# Editing a minibinder against a HIRAN domain-containing protein

The target is a HIRAN domain-containing protein from *Sodaliphilus pleomorphus*.

Target sequence: MIAKKLYYTDCHLAGRKYYDADEVWEKLKVGTLLHLEWDSSNTHDDNAVAVFYIDPDVTGDDGRYMLGYLPCSHNEVVAALLKMGWTQVMECRISKLDADAHPEAQVRLTLRIKRNGAREK

Starting binder: NKKLTAAELAEEEKRKKLAKAIRHVSNSKNLYKQSIENLDETKREAREIYKSGKYTEEEKEEMDDAVEEAKFTRFLFKLIFEDAQKELKEVEQ

All structures and binding effects described here are computed predictions, not measurements.

## Round 1: His24Phe

His24, on the binder's first helix, rests against target Glu76 and hydrogen-bonds to it. With His24Phe, the complex is predicted to be tighter than with the starting design, so this variant becomes the reference, the design that further edits build on.

Phe24 still lies against Glu76, although the hydrogen bonds from binder positions 24 and 27 are gone. A nonpolar ring may suit this spot better than a hydrogen bond that must compete with water.

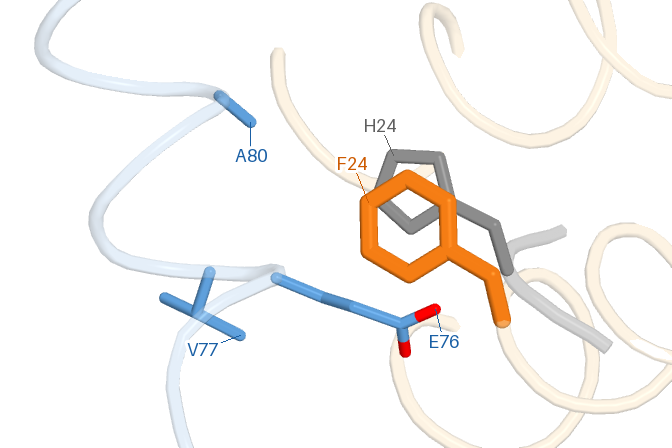
His24Phe, with the old side chain in gray, the new one in orange, and target Glu76, Val77 and Ala80 in blue. Here and below, any dashes link polar atoms that lie close in one sampled model; the text goes by what most predictions agree on, which may be fewer bonds.

## Round 2: Ala66Ser+Leu79Ala

On the binder's second helix, Ala66 touches target Ile2, and Leu79 covers target Met84 and Trp86. Applied to the reference, the pair is predicted to disfavor binding and is dropped.

Ser66 keeps its contact, but Ala79 only grazes Met84 and no longer reaches Trp86. Lost hydrophobic packing is the likeliest cause, though neither edit is tested alone.

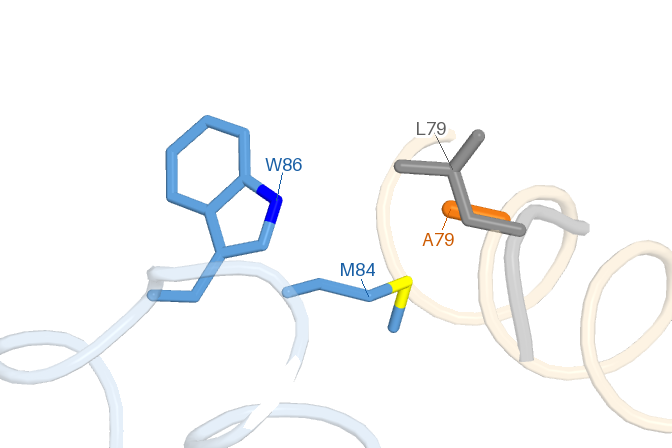
Leu79Ala beside target Met84 and Trp86.

## Round 3: Asn38Thr+Ile80Val+Asp83Ala

Binder Asn38, on the first helix, brushes target Ala3, Lys4 and Leu6. On the second, Ile80 meets target Leu81 and Asp83 meets target Met84. The variant is expected to bind more tightly than the reference and replaces it.

Val80 nestles among target Val77, Ala80 and Leu81, while Thr38 and Ala83 make only faint contact. Binder Glu45 gains a salt bridge to target Lys4, and binder Glu69 a hydrogen bond to the target's Asn116 backbone. A snugger valine and one less charge beside Met84 could both contribute.

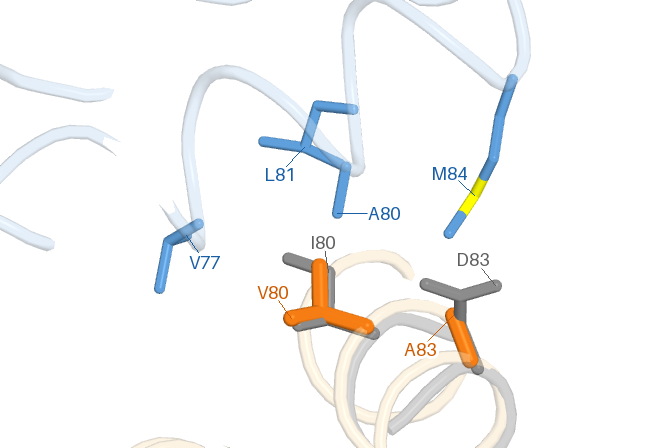
Ile80Val+Asp83Ala with target Val77, Ala80, Leu81 and Met84.

## Round 4: Thr73Asn+Phe77Met

On the binder's second helix, Thr73 skims target Leu6 and Ile113, and Phe77 leans on target Tyr7. Relative to the reference, the variant is predicted to bind better, and both edits carry forward.

Asn73 packs against Leu6 and hydrogen-bonds to the Tyr7 backbone, while Met77 keeps the Tyr7 contact. Binder Thr38 also gains a hydrogen bond to the target's Lys5 backbone. These bonds plausibly secure the target's N-terminal loop, though each edit's share is unresolved.

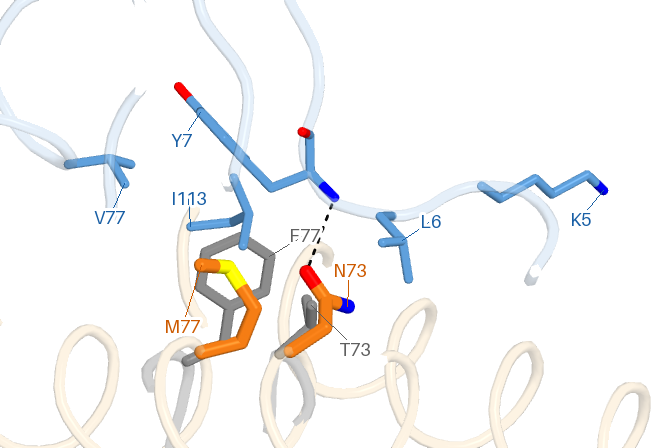
Thr73Asn+Phe77Met with target Lys5, Leu6, Tyr7 and Ile113.

## Round 5: Thr38Val+Glu68Tyr+Leu76Phe

Binder Thr38 bonds to the target's Lys5 backbone, and Glu68 grazes target Arg119. Binder Leu76 sits among target Leu81, Trp86, Val89 and Ile113. The modelled complex is looser with these edits, so the reference stands.

Val38 cannot form the hydrogen bond, and Tyr68 meets target Asn116. Phe76 loses Ile113, while binder Phe72 leaves Trp86. The missing hydroxyl or an oversized ring at 76 could be responsible.

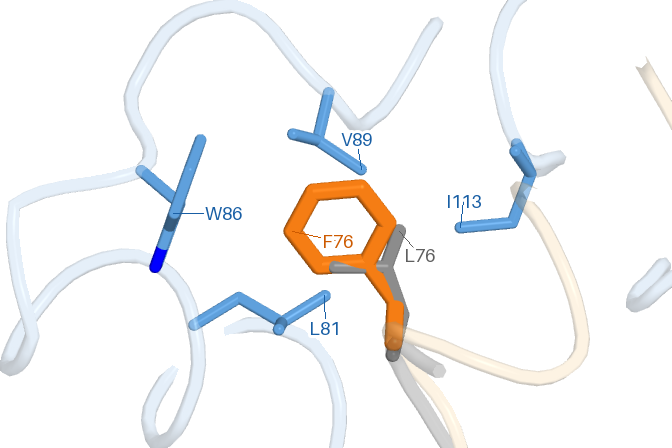
Leu76Phe among target Leu81, Trp86, Val89 and Ile113.

## Round 6: Phe72Ile+Met77Ala

Binder Phe72 lies against target Trp86, Val89 and Arg119, and binder Met77 against target Tyr7. Together, the edits are predicted to disfavor binding strongly and are discarded.

The variant cannot be placed reliably on the target, so its contacts are unknown. Shrinking both side chains presumably removes too much hydrophobic surface.

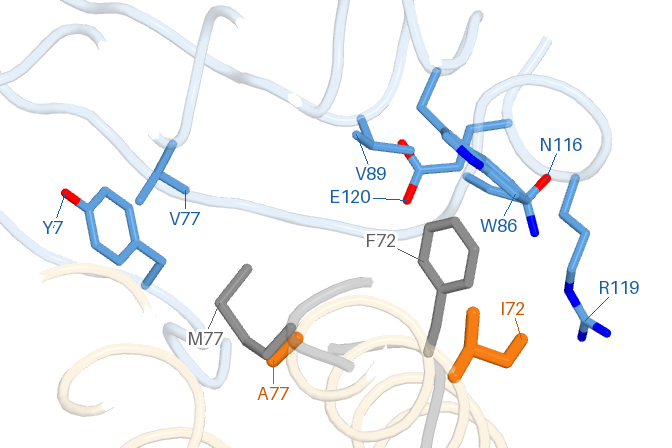
Phe72Ile+Met77Ala with target Tyr7, Trp86, Val89 and Arg119.

## Round 7: Glu69Ala+Asn73Leu

Binder Glu69 forms a salt bridge with target Arg115 and bonds to the target's Asn116 backbone. Binder Asn73 touches target Leu6 and bonds to the Tyr7 backbone. The variant is expected to bind less tightly than the reference and is set aside.

Both new residues touch Leu6, and Leu73 also meets Tyr7, but their predecessors' polar links vanish, as do those of binder Thr38 and Glu45. Nonpolar contact seems a poor substitute here.

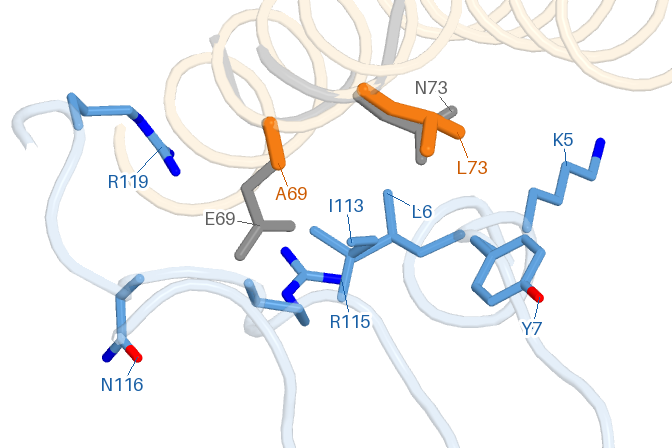
Glu69Ala+Asn73Leu with target Leu6, Tyr7, Arg115 and Asn116.

## Round 8: Asn73Val

Binder Asn73, which contacts target Leu6 and the Tyr7 backbone, now changes alone. Relative to the reference, Asn73Val is predicted to bind worse and is not kept.

Val73 packs against target Leu6 and Ile113 but has no amide to offer the backbone. Binder Thr38 and Glu69 also lose their hydrogen bonds, and Glu45 its salt bridge, suggesting that asparagine supports a wider polar network.

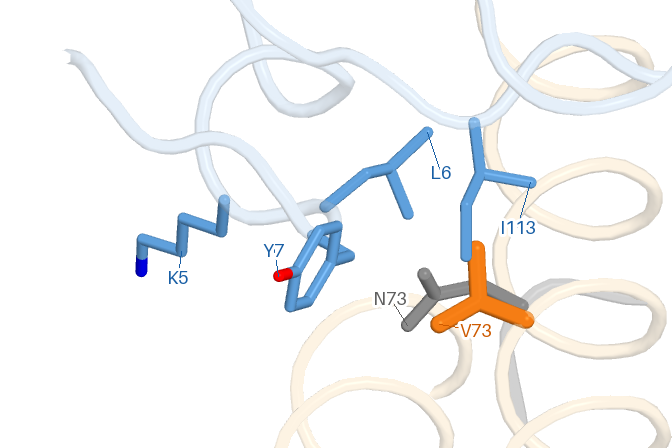
Asn73Val beside target Leu6, Tyr7 and Ile113.

## Round 9: Met77Trp

Binder Met77 rests on target Tyr7. With Met77Trp, the complex is predicted to be much looser, and methionine stays.

Trp77 contacts target Val77, Leu81 and Ile113 instead. Binder Thr38 and Asn73 lose their bonds to the target backbone, and binder Glu69 loses its salt bridge. The bulky indole may shift the binder away from these partners.

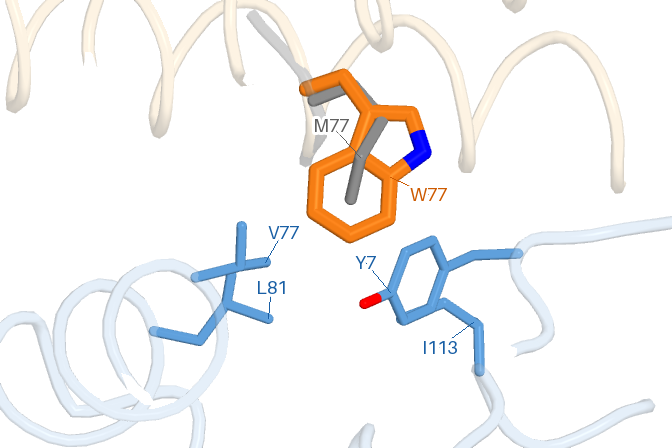
Met77Trp with target Tyr7, Val77, Leu81 and Ile113.

## Round 10: Ala46Trp+Glu69Ser+Met77Thr

In the binder, Ala46 just reaches target Met1, Glu69 engages target Arg115 and Asn116, and Met77 touches target Tyr7. Applied to the reference, these edits are computed to disfavor binding heavily, and none is kept.

Trp46 only brushes target Ile2, and Thr77 target Leu6. Ser69 retains the Asn116 hydrogen bond but cannot form a salt bridge. Losing both the charge pair and the Tyr7 packing may explain the drop.

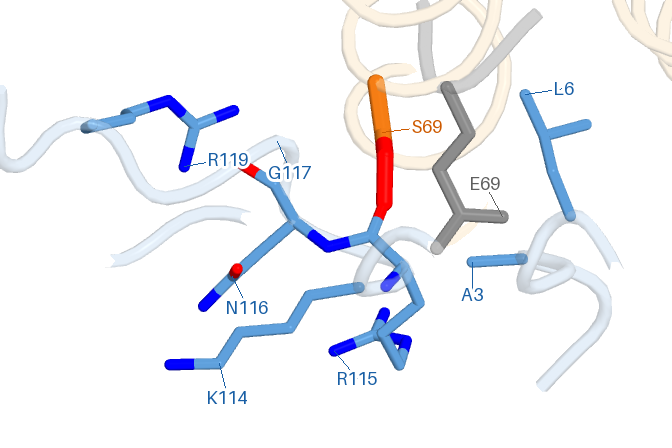
Glu69Ser near target Arg115, Asn116 and Arg119.

## Round 11: Phe24Leu

Binder Phe24 lies against target Glu76. The Phe24Leu variant is expected to bind less tightly than the reference and is dropped.

Leu24 touches the same residue, so local contacts do not explain the result. Elsewhere, binder Glu45 loses its salt bridge and binder Glu87 approaches the like-charged target Asp46, hinting that the ring helps orient the binder.

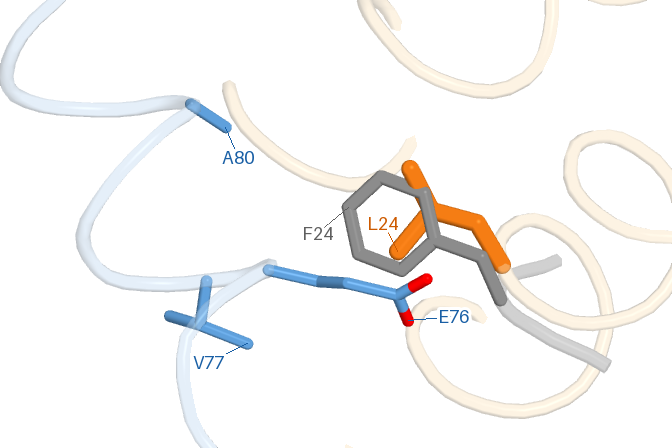
Phe24Leu beside target Glu76, Val77 and Ala80.

## Round 12: Asn73Met+Leu79Tyr

Binder Asn73 bonds to the target's Tyr7 backbone, and binder Leu79 covers target Met84 and Trp86. The pair is predicted to bind far worse than the reference, which stands.

Met73 touches target Leu6, Tyr7 and Ile113 without the hydrogen bond, and Tyr79 keeps leucine's partners. Binder Thr38, Glu45 and Met77 lose their links to the target's N-terminal loop. That disruption probably matters, though tyrosine may add its own cost.

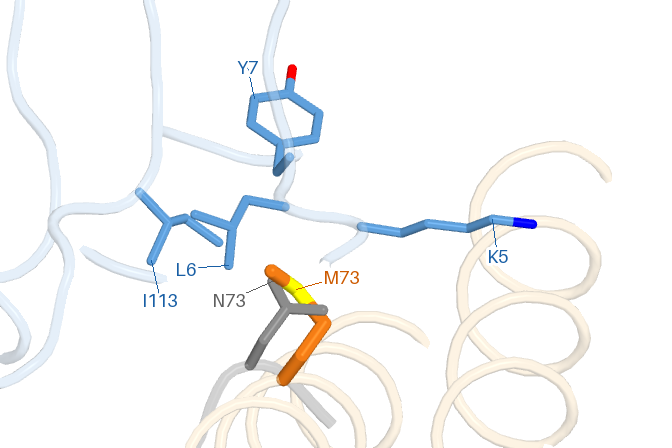
Asn73Met with target Leu6, Tyr7 and Ile113.

## Round 13: Phe24Tyr+Glu69Lys+Phe72Gly

In the binder, Phe24 touches target Glu76, Glu69 pairs with target Arg115, and Phe72 meets target Trp86, Val89 and Arg119. The edited complex is predicted to be far looser, so the reference is unchanged.

No dependable binding arrangement emerges. Plausibly, lysine repels Arg115, while glycine removes a large hydrophobic contact and destabilizes the helix.

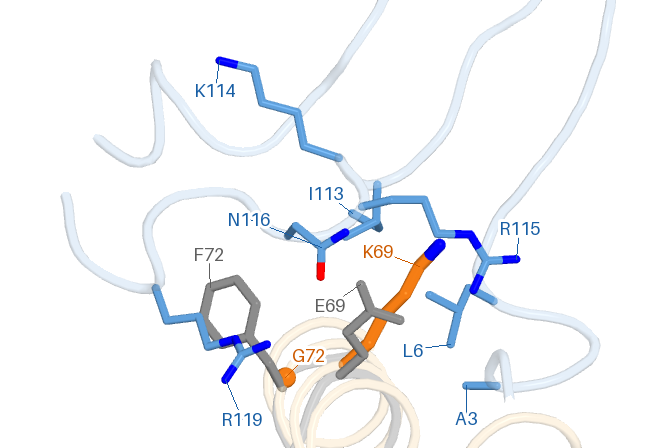
Glu69Lys+Phe72Gly overlaid on the reference's pose, near target Arg115, Asn116 and Arg119.

## Round 14: Phe24Ser+Glu45Leu+Val80Ile

In the binder, Phe24 rests on target Glu76, Glu45 pairs with target Lys4, and Val80 contacts target Val77, Ala80 and Leu81. The combination is predicted to disfavor binding and is not adopted.

Ser24 hydrogen-bonds to Glu76, Leu45 finds no lasting partner, and Ile80 keeps valine's neighbors. The lost ring and salt bridge are both plausible causes.

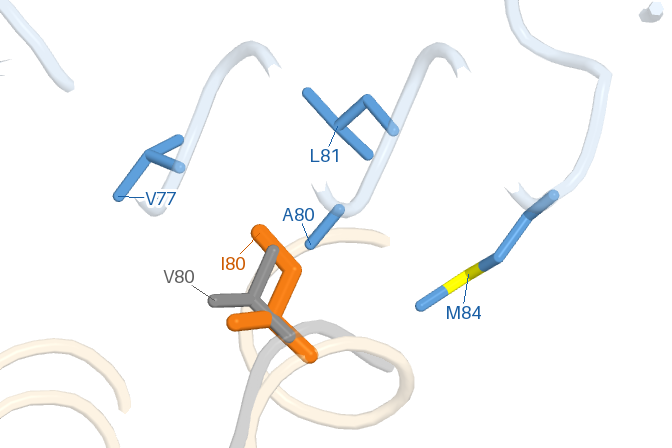
Val80Ile among target Val77, Ala80, Leu81 and Met84.

## Round 15: Thr38Phe+Met77Val

Binder Thr38 bonds to the target's Lys5 backbone, and binder Met77 leans on target Tyr7. The variant is expected to bind much less tightly than the reference and is discarded.

Phe38 spreads over target Ile2, Lys4, Lys5 and Leu6 without a hydrogen bond. The new valine makes no consistent contact, and binder Glu69 loses its salt bridge. The extra packing apparently cannot offset these losses.

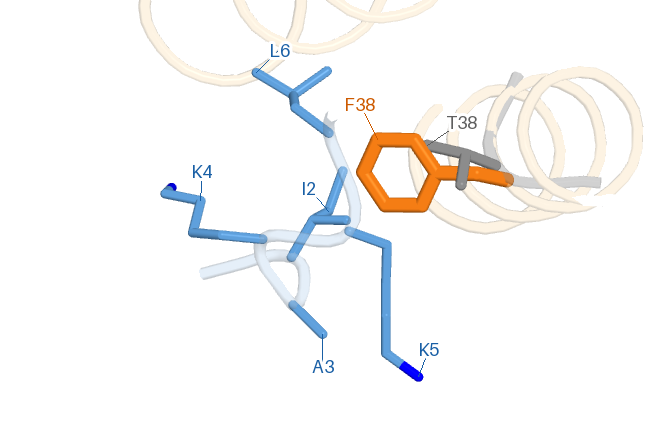
Thr38Phe beside target Ile2, Lys4, Lys5 and Leu6.

## Round 16: Phe75Tyr

Phe75, on the binder's second helix, touches target Trp86. Relative to the reference, Phe75Tyr is predicted to bind about the same, and phenylalanine is retained.

Tyr75 preserves the contact, which suggests that the ring does the work and the hydroxyl is merely tolerated.

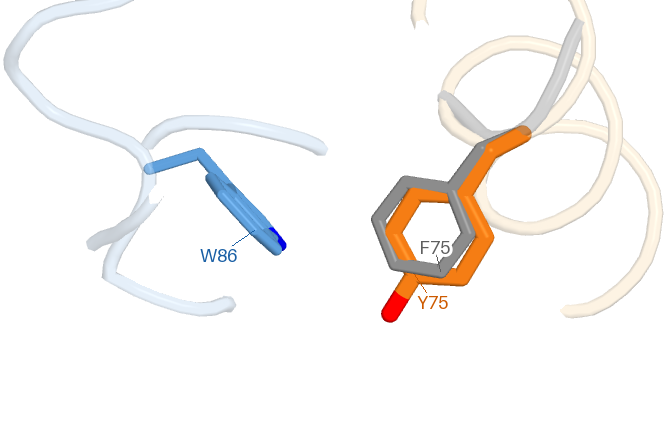
Phe75Tyr beside target Trp86.

## Round 17: Leu76Ile

Binder Leu76 contacts target Leu81, Trp86, Val89 and Ile113. The modelled complex is looser with Leu76Ile, so leucine stays.

Ile76 loses Trp86, as does binder Phe72. Polar links also rearrange: binder Asp65 gains one, while Glu45 and Glu69 each give one up. Since the two side chains are equal in size, branching close to the backbone probably fits this site less well.

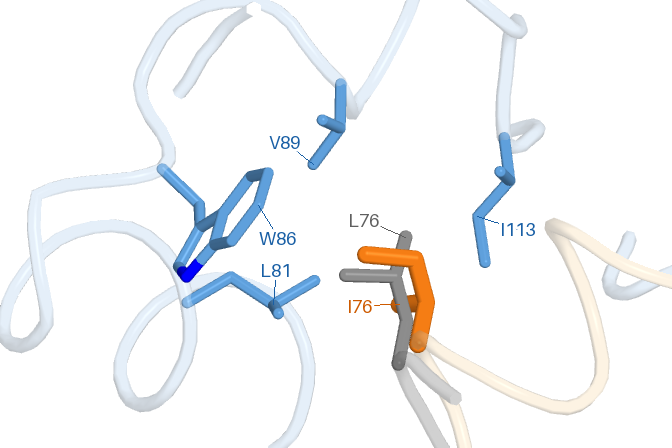
Leu76Ile among target Leu81, Trp86, Val89 and Ile113.

## Round 18: Lys20Pro+Leu79Tyr

Lys20, on the binder's first helix, forms a salt bridge with target Asp45, and binder Leu79 covers target Met84 and Trp86. Applied to the reference, the pair is predicted to disfavor binding strongly and is dropped.

Pro20 only skims target Glu76, Tyr79 keeps leucine's contacts, and binder Glu45 loses its salt bridge. Proline removes a charge pair and may distort the helix, but a penalty from tyrosine cannot be excluded.

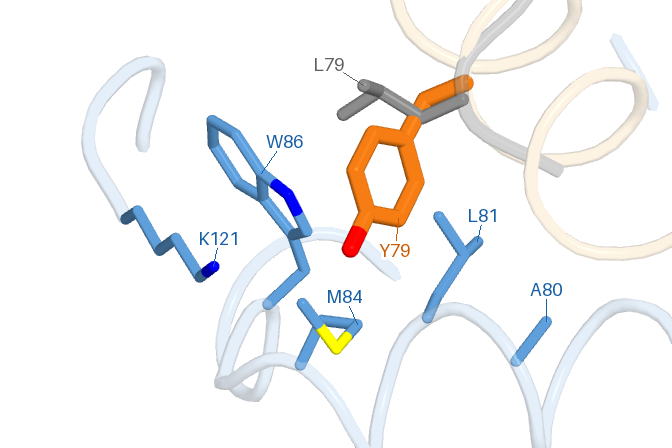
Leu79Tyr near target Met84 and Trp86.

## The resulting design

The best design is that of round 4, carrying His24Phe+Asn38Thr+Thr73Asn+Phe77Met+Ile80Val+Asp83Ala. It is predicted to bind far better than the starting design, and its interface is modelled with confidence.

Final binder: NKKLTAAELAEEEKRKKLAKAIRFVSNSKNLYKQSIETLDETKREAREIYKSGKYTEEEKEEMDDAVEEAKFNRFLMKLVFEAAQKELKEVEQ

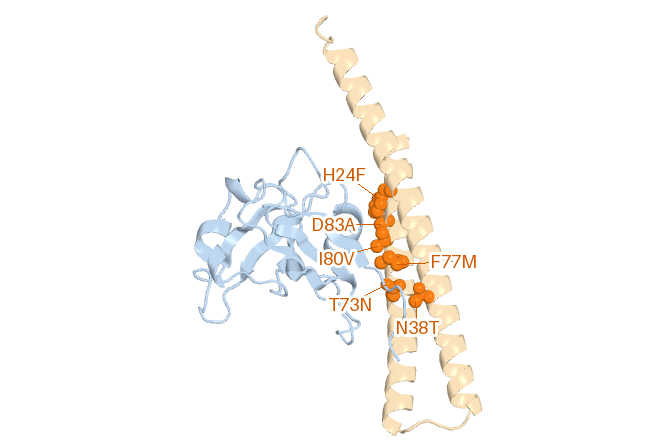
The final complex, with the target in pale blue, the binder in pale orange, and side chains that differ from the start as orange spheres.

## What this target wants from a binder

The predictions favor a closely fitted hydrophobic face on the binder's second helix. Binder Phe72, Leu76 and Leu79 surround target Trp86, joined by either phenylalanine or tyrosine at 75. A flexible Met77 meets target Tyr7, and a compact Val80 fits beside target Leu81.

Around this face, they favor polar side chains with specific partners. Binder Thr38 and Asn73 hydrogen-bond to the backbone of the target's N-terminal loop, while binder Lys20, Glu45 and Glu69 pair with target Asp45, Lys4 and Arg115, respectively. At binder position 24, phenylalanine is preferred over histidine or leucine.

Predictions for single edits argue against valine at binder position 73, isoleucine at 76 and especially tryptophan at 77. Combined edits, whose causes are less certain, also argue against shrinking 72, 77 or 79, placing tyrosine at 79 or proline at 20, and removing the charge at 69. Overall, the predictions favor keeping the hydrogen bonds to the target backbone over trading them for more nonpolar contact.